# A nanobody against the HrcA C-terminal domain protein

The target is a bacterial protein annotated as containing the C-terminal domain of the heat-inducible transcription repressor HrcA. The site combines several helices with neighboring loops, one of which offers exposed backbone for pairing.

Target sequence: MKKVDNRKIQVLKYIVERYLETGDVLGSKSLLDQYNLGVSSATIRNDMAALEKMGLIFQPYNSAGRLPTDRGIRVFVDYLMDELPTVLLDDERNIPNFVRDGLIDDILYSLIERLTHRTHEVTFACIPSEGVLSYLGITHLLENMSEGQGSDVYHIVRFLENKKIFIDTLEHLQISPRVSVFIGEEHIGGDLKNSTIIAKKFMLNGYEGYLGIIGSIKMDYSFNIAALRQVL

Starting nanobody (VHH): DVQLVESGGGLVQAGGSLRLSCAASGFTFSKSYMYWGRQAPGKGREWVSGIRGKNGIKAYASSVKGRFTISRDNAKNTLYLQMNNLKPEDTALYYCAKGLLGYFFSPDYWGQGTQVTVSS

In silico complex, binder last:
């Protein structure tokens, strides 16, 4: 990560967080008024200029505040992965253990059911060697995406329905046992450029596979990462 | 205007309990991540507990899990933190915060705080 100091990271975080929450731009005045940064307006403007020069934020219109670029979201997610505290999620409907013994299909269903319940995202599990792909939560995709995002929904569903391409994509992403995040062009791009995959590799009962989340690029990264870290 | 006003702090003996409240206004409370943070003297801010607006799922720092319970009353626009089995290490200024990513100290807004002091 190239030359982004702690204050610039905090400015970037707030711009990304506003975008994820509302889709709105964030300007230097709003940053100063709404957040305790402890610096002058001029300093915030210089930070924003530096972030823009680095390609992490941009101005969508003249005199507008800033939105994050995909690279800006990447830097934010990398910061999250390093700084996310150990948190313990608590479910109202307690599904405390997945089925460790039994048919692999039941085990996978148990995992994705638990994960989709927590995240309200589309969740998936696959075992490439067996040609198995299971997923749940398509209705959440419909609920999460605003009007005008119908083509993004269509493209994600079409991708899930093409098992061979989905599995091949996961095989090429160099997914490790640690949670990994793939934003837009980092996975397949094109029609899927407005989507994010969060995934980890697992070993269970002699099977090697991938478990993850696919949804909007505007998803709740910190919560989804935490949920995936804890599901096994 | 977003406003967050904490209350319920005070002096309590170790092993005791307190319930903190945070009255919220100026935003759609029911859709917002809400959380509690704390800052002990001479230390950085520490995330304590959060509650998701979308589905009400709660999260806790490992240091407070099992002792603290976060809750919200959307009808009253109020966030709560029930703190049981308090320890001297829990002494801090406690503040509520609003933000999309409730697990981090990157809030859009936060309150002035309410002091909790736990004597041994």
């Amino acid at each position: 990560m190239k030359k982004v100091d702690n204050r610039k990271i905090q400015v970037l975080k707030y711009i990304v967080e506003r975008y994820l929450e509302t889709g709105d731009v964030l300007g230097s005045k709003s940053l100063l008024d709404q957040y305790n940064l402890g610096v002058s307006s001029a300093t915030i403007r210089n930070d924003m200029a530096a972030l823009e020069k680095m390609g992490l934020i941009f101005q969508p219109y003249n005199s507008a505040g800033r939105l994050p670029t995909d690279r800006g979201i990447r830097v934010f997610v990398d910061y999250l992965m390093d700084e996310l505290p150990t948190v313990l999620l608590d479910d109202e409907r307690n599904i405390p253990n997945f089925v460790r013994d039994g048919l692999i299909d039941d085990i996978l269903y148990s995992l994705i059911e638990r994960l989709t319940h927590r995240t309200h995202e589309v969740t998936f599990a696959c075992i490439p060697s067996e040609g198995v792909l299971s997923y749940l939560g398509i209705t959440h995709l419909l609920e999460n995406m605003s009007e005008g995002q119908g083509s993004d929904v269509y493209h994600i569903v079409r991708f899930l329905e093409n098992k061979k391409i989905f599995i091949d994509t996961l095989e090429h992403l160099q997914i490790s046992p640690r949670v990994s995040v793939f934003i837009g062009e980092e996975h397949i791009g094109g029609d899927l450029k407005n989507s994010t995959i969060i995934a980890k590799k697992f070993m269970l009962n002699g099977y090697e596979g991938y478990l993850g989340i696919i949804g909007s690029i505007k998803m709740d990264y910190s919560f989804n990462i935490a949920a995936l870290r804890q599901v096994l | 205007d977003v406003q967050l006003v904490e209350s319920g702090g005070g002096l309590v003996q170790a092993g005791g309990s307190l319930r903190l409240s945070c009255a919220a206004s100026g935003f759609t409370f029911s859709k917002s991540y809400m959380y509690w943070g704390r800052q002990a003297p001479g230390k950085g801010r520490e995330w304590v507990s959060g509650i998701r607006g979308k589905n009400g799922i709660k999260a806790y720092a490992s240091s407070v899990k099992g002792r603290f319970t976060i809750s919200r009353d959307n009808a009253k626009n109020t966030l709560y933190l029930q703190m049981n089995n308090l320890k001297p290490e829990d002494t801090a200024l406690y503040y509520c915060a609003k933000g999309l990513l409730g697990y981090f100290f990157s809030p859009d807004y936060w309150g002035q705080g309410t002091q909790v002091t736990v004597s041994s």

All structures and binding effects here are computed predictions rather than measurements. Numbering is sequential along each chain, not by an antibody scheme.

At the start, binder R52 in CDR2 forms a salt bridge with target D220, hydrogen-bonds to the target backbone at R118 and T119, and lies against target F223. Binder Y33 also hydrogen-bonds to that aspartate. Binder K58 and Y60 pair their backbones with target D90 and L88, while CDR3 reaches target Y14, E21 and Y35. Each mutant is made from, and compared with, the best design so far, called the template.

## The CDR2 tip and CDR3

N55Q/F104L is predicted to impair binding. In the template, binder N55 hydrogen-bonds to the backbone of target R118, and binder F104 only grazes target S222. The mutant cannot be placed reliably, so its contacts are unknown. Glutamine may be too long to keep that bond, but either substitution could be responsible.

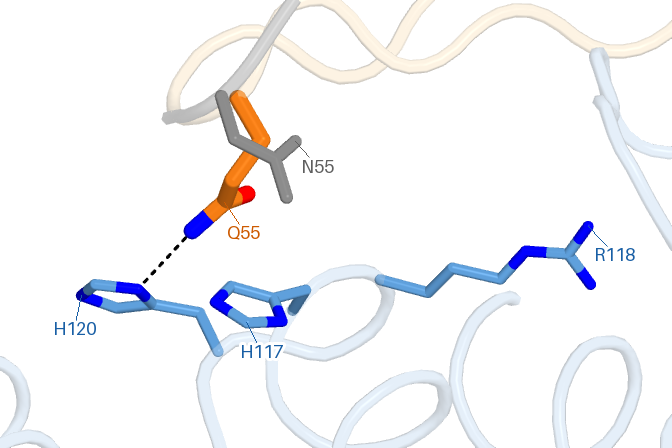
N55Q beside target H117, R118 and H120, with the old side chain gray, the new one orange and target residues blue. Dashes in these pictures mark polar contacts in a single prediction; a bond that most other predictions lack is treated as absent in the text.

With S106A/Y109D in CDR3, predicted binding is reduced. Binder S106 rests against target Y14 and binder Y109 against target Q34, and no dependable pose emerges once both are replaced. Losing a hydroxyl, losing a ring or adding a negative charge could each matter.

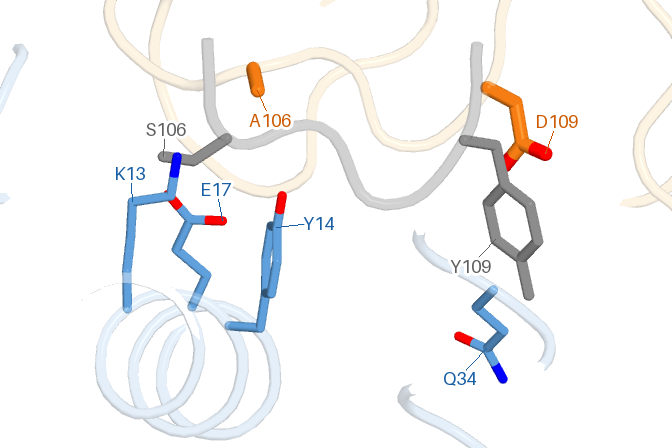
S106A/Y109D with target K13, Y14, E17 and Q34.

Y103L is predicted to bind more tightly. The CDR3 tyrosine barely reaches target S222, whereas leucine packs against target S222 and F223, and binder I57 gains a contact with target D91. A smaller, branched hydrophobe probably settles onto this surface more easily than a rigid ring. This mutant becomes the template.

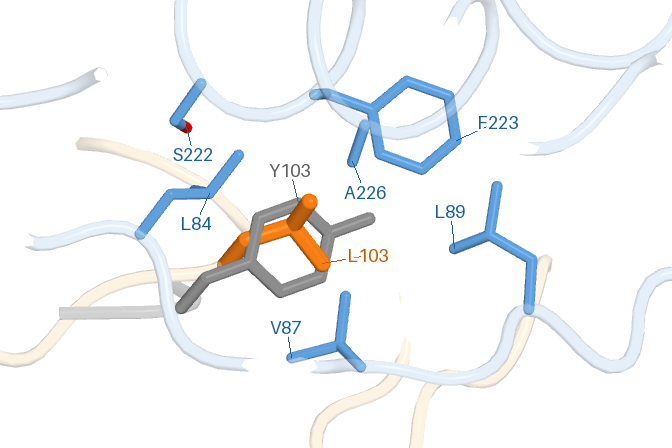
Y103L among target V87, L89, S222 and F223.

## CDR1 and the CDR2 strand

The predicted effect of S32Y in CDR1 is negative. Binder S32 has no persistent contact with the target, and the mutant's placement is uncertain, so the contacts offer no explanation.

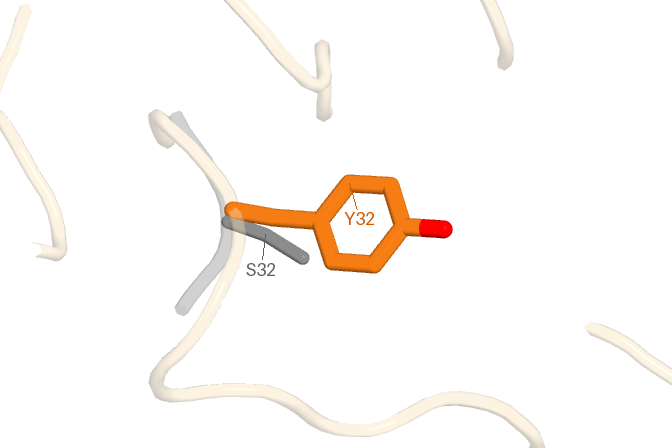
S32Y laid onto the template's pose, with no target residue close enough to draw.

I57V leaves predicted binding essentially unchanged. Binder I57 touches target D91, R118 and F223, while valine, one carbon smaller, keeps only the phenylalanine. The extra reach toward the charged residues seems to add little. The template retains isoleucine.

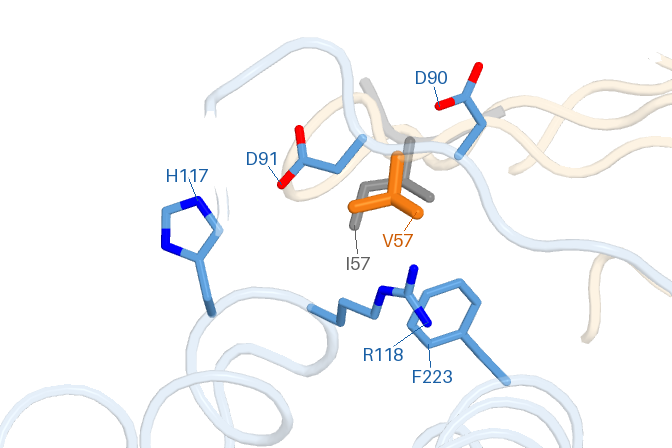
I57V near target D90, D91, R118 and F223.

A59Y/L103M is predicted to bind more weakly. Binder A59 skims target L88 and L89, and binder L103 sits against target S222 and F223; the mutant gives no trustworthy pose. Tyrosine might crowd the backbone pairing on either side of it, or flexible methionine might fit less snugly than leucine, and the two cannot be separated.

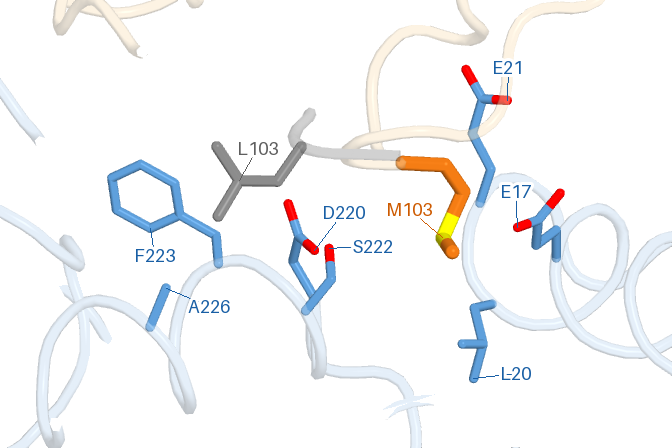
L103M laid onto the template's pose, near target E17, L20, D220, S222 and F223.

Predicted binding is reduced for R52Y/N55R. Tyrosine cannot reproduce the salt bridge from binder R52 to target D220. Binder N55, which in this template bonds to the backbone of target H117 and R118 and touches target H120, gives way to a much longer side chain. The mutant has no settled pose, but moving the arginine along the loop apparently does not replace the original arrangement.

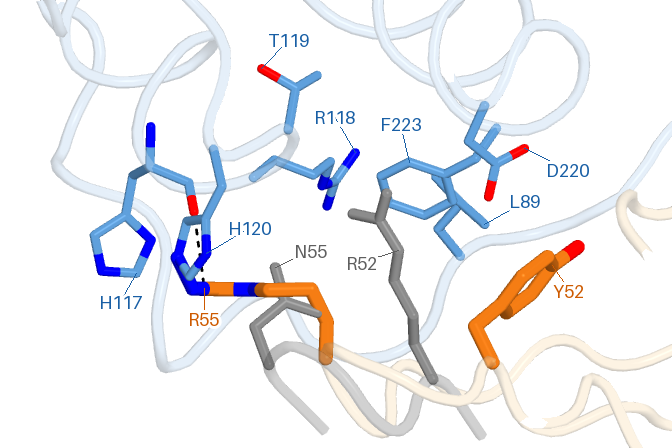
R52Y/N55R with target H117, R118, T119, H120, D220 and F223.

K58T is predicted to impair binding. Binder K58 meets target D90 through a backbone-to-backbone hydrogen bond, which threonine could in principle keep, yet the mutant cannot be positioned with confidence. Perhaps the lysine's charge complements target D90 and D91, or a branched side chain alters the local geometry.

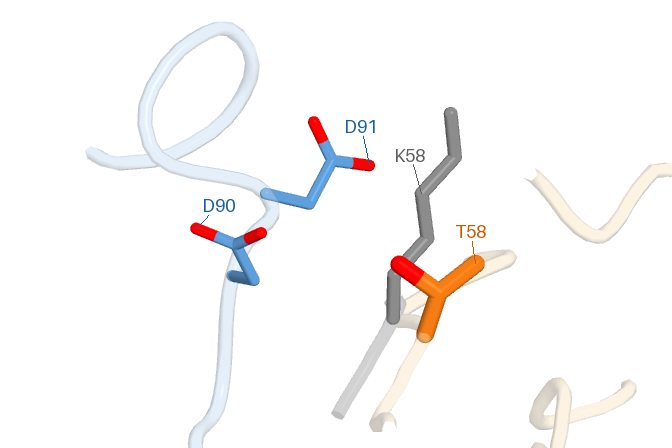
K58T beside target D90 and D91.

## The surface around target L20 and D220

I57V/L101K is predicted to improve binding. Binder L101 lies against target E17 and D220, acidic company for a hydrocarbon. Lysine instead hydrogen-bonds to the backbone of target L20 and K218, and its charge should suit the surroundings. Binder F104 gains packing with target V87, while binder V57 only brushes its target neighbors. Since I57V alone made no clear difference on this same template, L101K is the likely source of the gain. Both substitutions are carried forward.

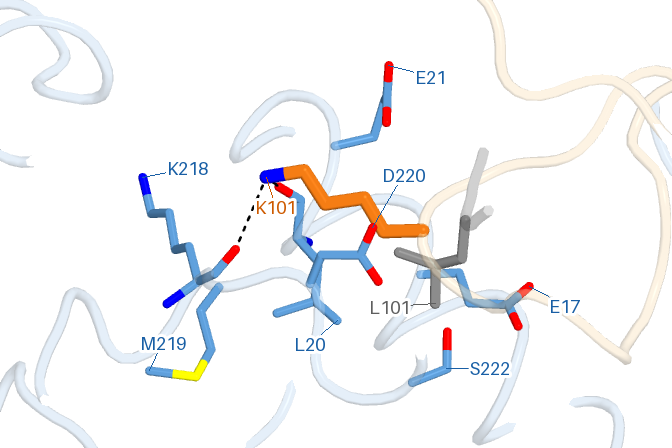
L101K among target E17, L20, E21, K218 and D220.

R52S has a strongly negative predicted effect. Serine is too short and lacks the charge to do what binder R52 does: pair with target D220, bond to the backbone of target R118 and T119, and cover target F223. No reliable pose remains. This single substitution isolates the arginine and suggests that it anchors the interface.

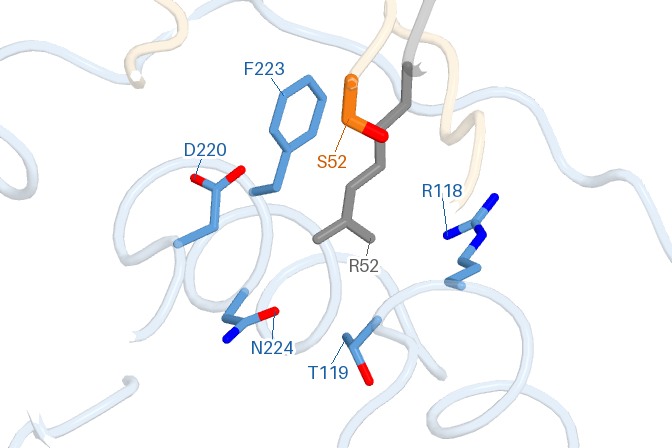
R52S with target R118, T119, D220 and F223.

## CDR1 and the flank of CDR3

On the present template, S32Y is predicted to bind more tightly. Neither serine nor tyrosine makes a lasting target contact, but the pose shifts. Binder K101 and F104 gain backbone hydrogen bonds to target E21 and D220, respectively, and binder L103 packs against target L20. Hydrogen bonds from the binder L103 backbone to target S222 and from binder S106 to target K13 are lost. The benefit looks indirect and dependent on context, since the same substitution impaired predicted binding before I57V/L101K. S32Y joins the template.

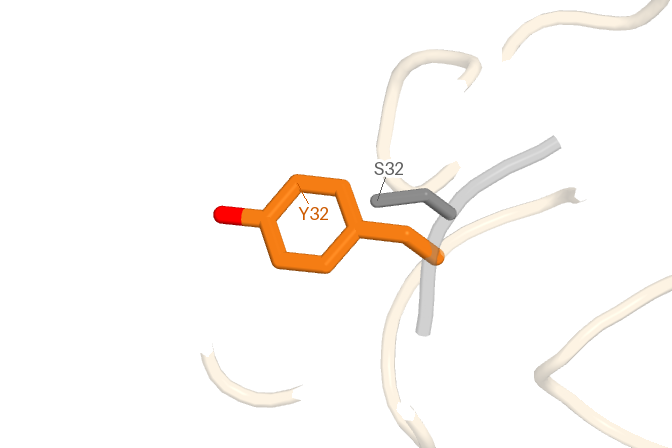
S32Y, with no target residue near enough to be shown.

D108S reduces predicted binding. Binder D108 began beside target E21 and Y35, but it now has no steady partner, and neither does serine. Binder N55 loses its packing against target H120, a change elsewhere that does not readily explain the result. The aspartate stays.

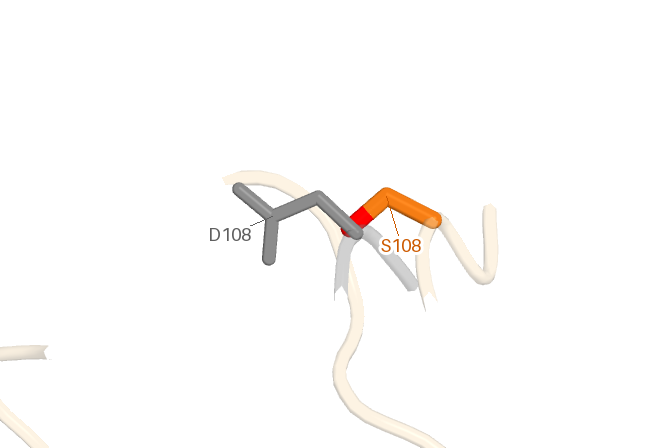
D108S, with no target residue within drawing range.

For K31D/F105G, the predicted effect is positive. Binder position 31 makes no stable contact as either residue. Binder F105 gives up its packing with target V87, and glycine just grazes target E17. Nearby, binder L103 gains packing with target D220, while binder S106 gains packing with target Y14 and a backbone hydrogen bond to target E17. The contact between binder N55 and target H120 is lost here too, so it seems dispensable. Glycine may let CDR3 settle against the helix, though the charge reversal could also contribute. Both substitutions enter the template.

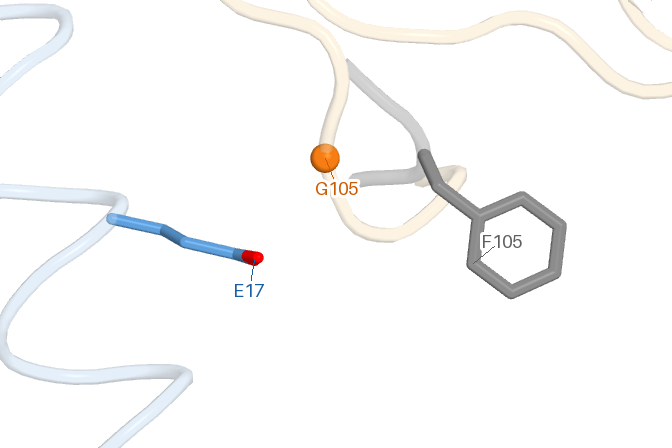
F105G near target E17, with the previous binder laid onto the new pose.

## Side chains facing target H120 and D220

R52N/K54R is predicted to bind more weakly. Neither new residue holds a target contact, so the network around binder R52 disappears along with the packing of binder K54 on target H120. Binder G102 also loses its backbone hydrogen bond to target E21. The result fits a need for arginine's reach and charge at position 52, although K54R may share the cost.

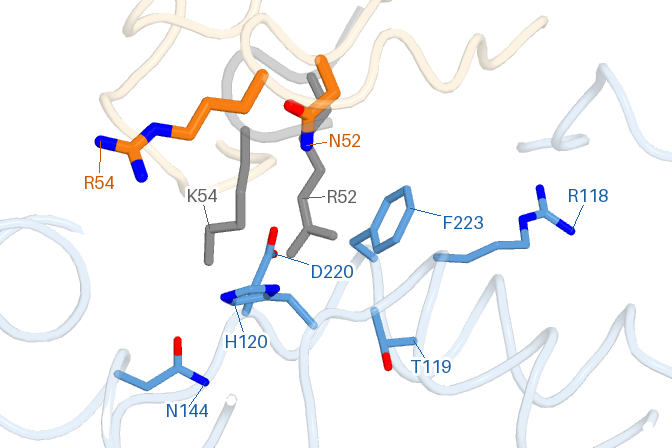
R52N/K54R with target R118, T119, H120, N144, D220 and F223.

With Y33L/F104Y, predicted binding is greatly reduced. Leucine cannot make the hydrogen bond from binder Y33 to target D220. Binder F104 packs against target V87 and S222 while its backbone bonds to that same aspartate, and an added hydroxyl might fit poorly there. The mutant has no credible pose, and either substitution could account for the loss.

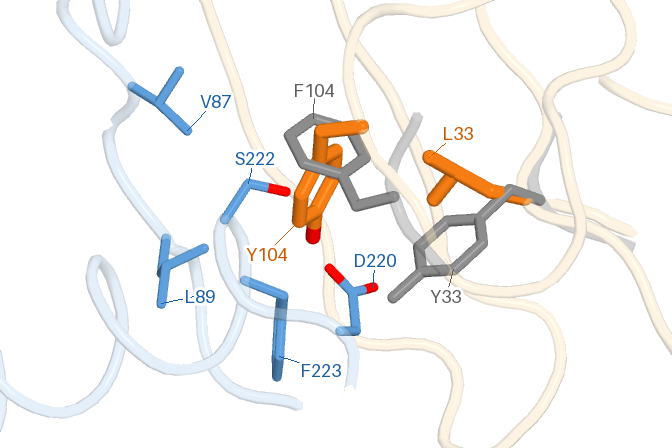
Y33L/F104Y among target V87, L89, D220, S222 and F223.

## The whole interface

The best design carries K31D/S32Y/I57V/L101K/Y103L/F105G. It is predicted to bind far more tightly than the starting nanobody, and its interface is modelled with confidence.

Final sequence: DVQLVESGGGLVQAGGSLRLSCAASGFTFSDYYMYWGRQAPGKGREWVSGIRGKNGVKAYASSVKGRFTISRDNAKNTLYLQMNNLKPEDTALYYCAKGLKGLFGSPDYWGQGTQVTVSS

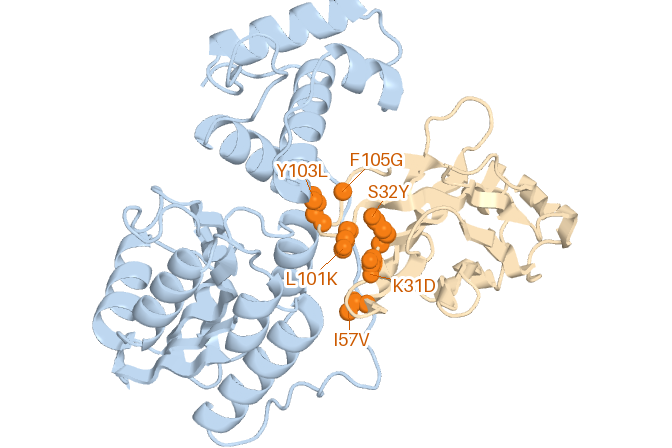
The final complex, with the target pale blue, the binder pale orange and side chains that differ from the start as orange spheres.

The predictions favor a binder organized around target D220, with arginine at binder position 52 supplying the salt bridge, and binder Y33 and the F104 backbone supplying hydrogen bonds. A short amide at binder 55 reaches the backbone of target H117 and R118, and either isoleucine or valine at binder 57 covers target F223. Binder K58 and Y60 pair with the target loop at D90 and L88, while binder W47 and F104 set aromatic rings against target V87.

In CDR3, the predictions favor lysine at 101 and a compact hydrophobe, leucine, at 103. In the final pose, the binder backbone at 101 and 102 bonds to target E21, binder L103 lies against target E17, L20 and D220, and binder S106 bonds to target K13 and E17. Binder Y32 is favored only in the later context, and D31 and G105 are supported only as a pair.

Above all, the predictions argue against replacing binder R52. They also disfavor K58T, D108S and the combination Y33L/F104Y, and they caution against treating a side chain as expendable just because it makes no direct contact.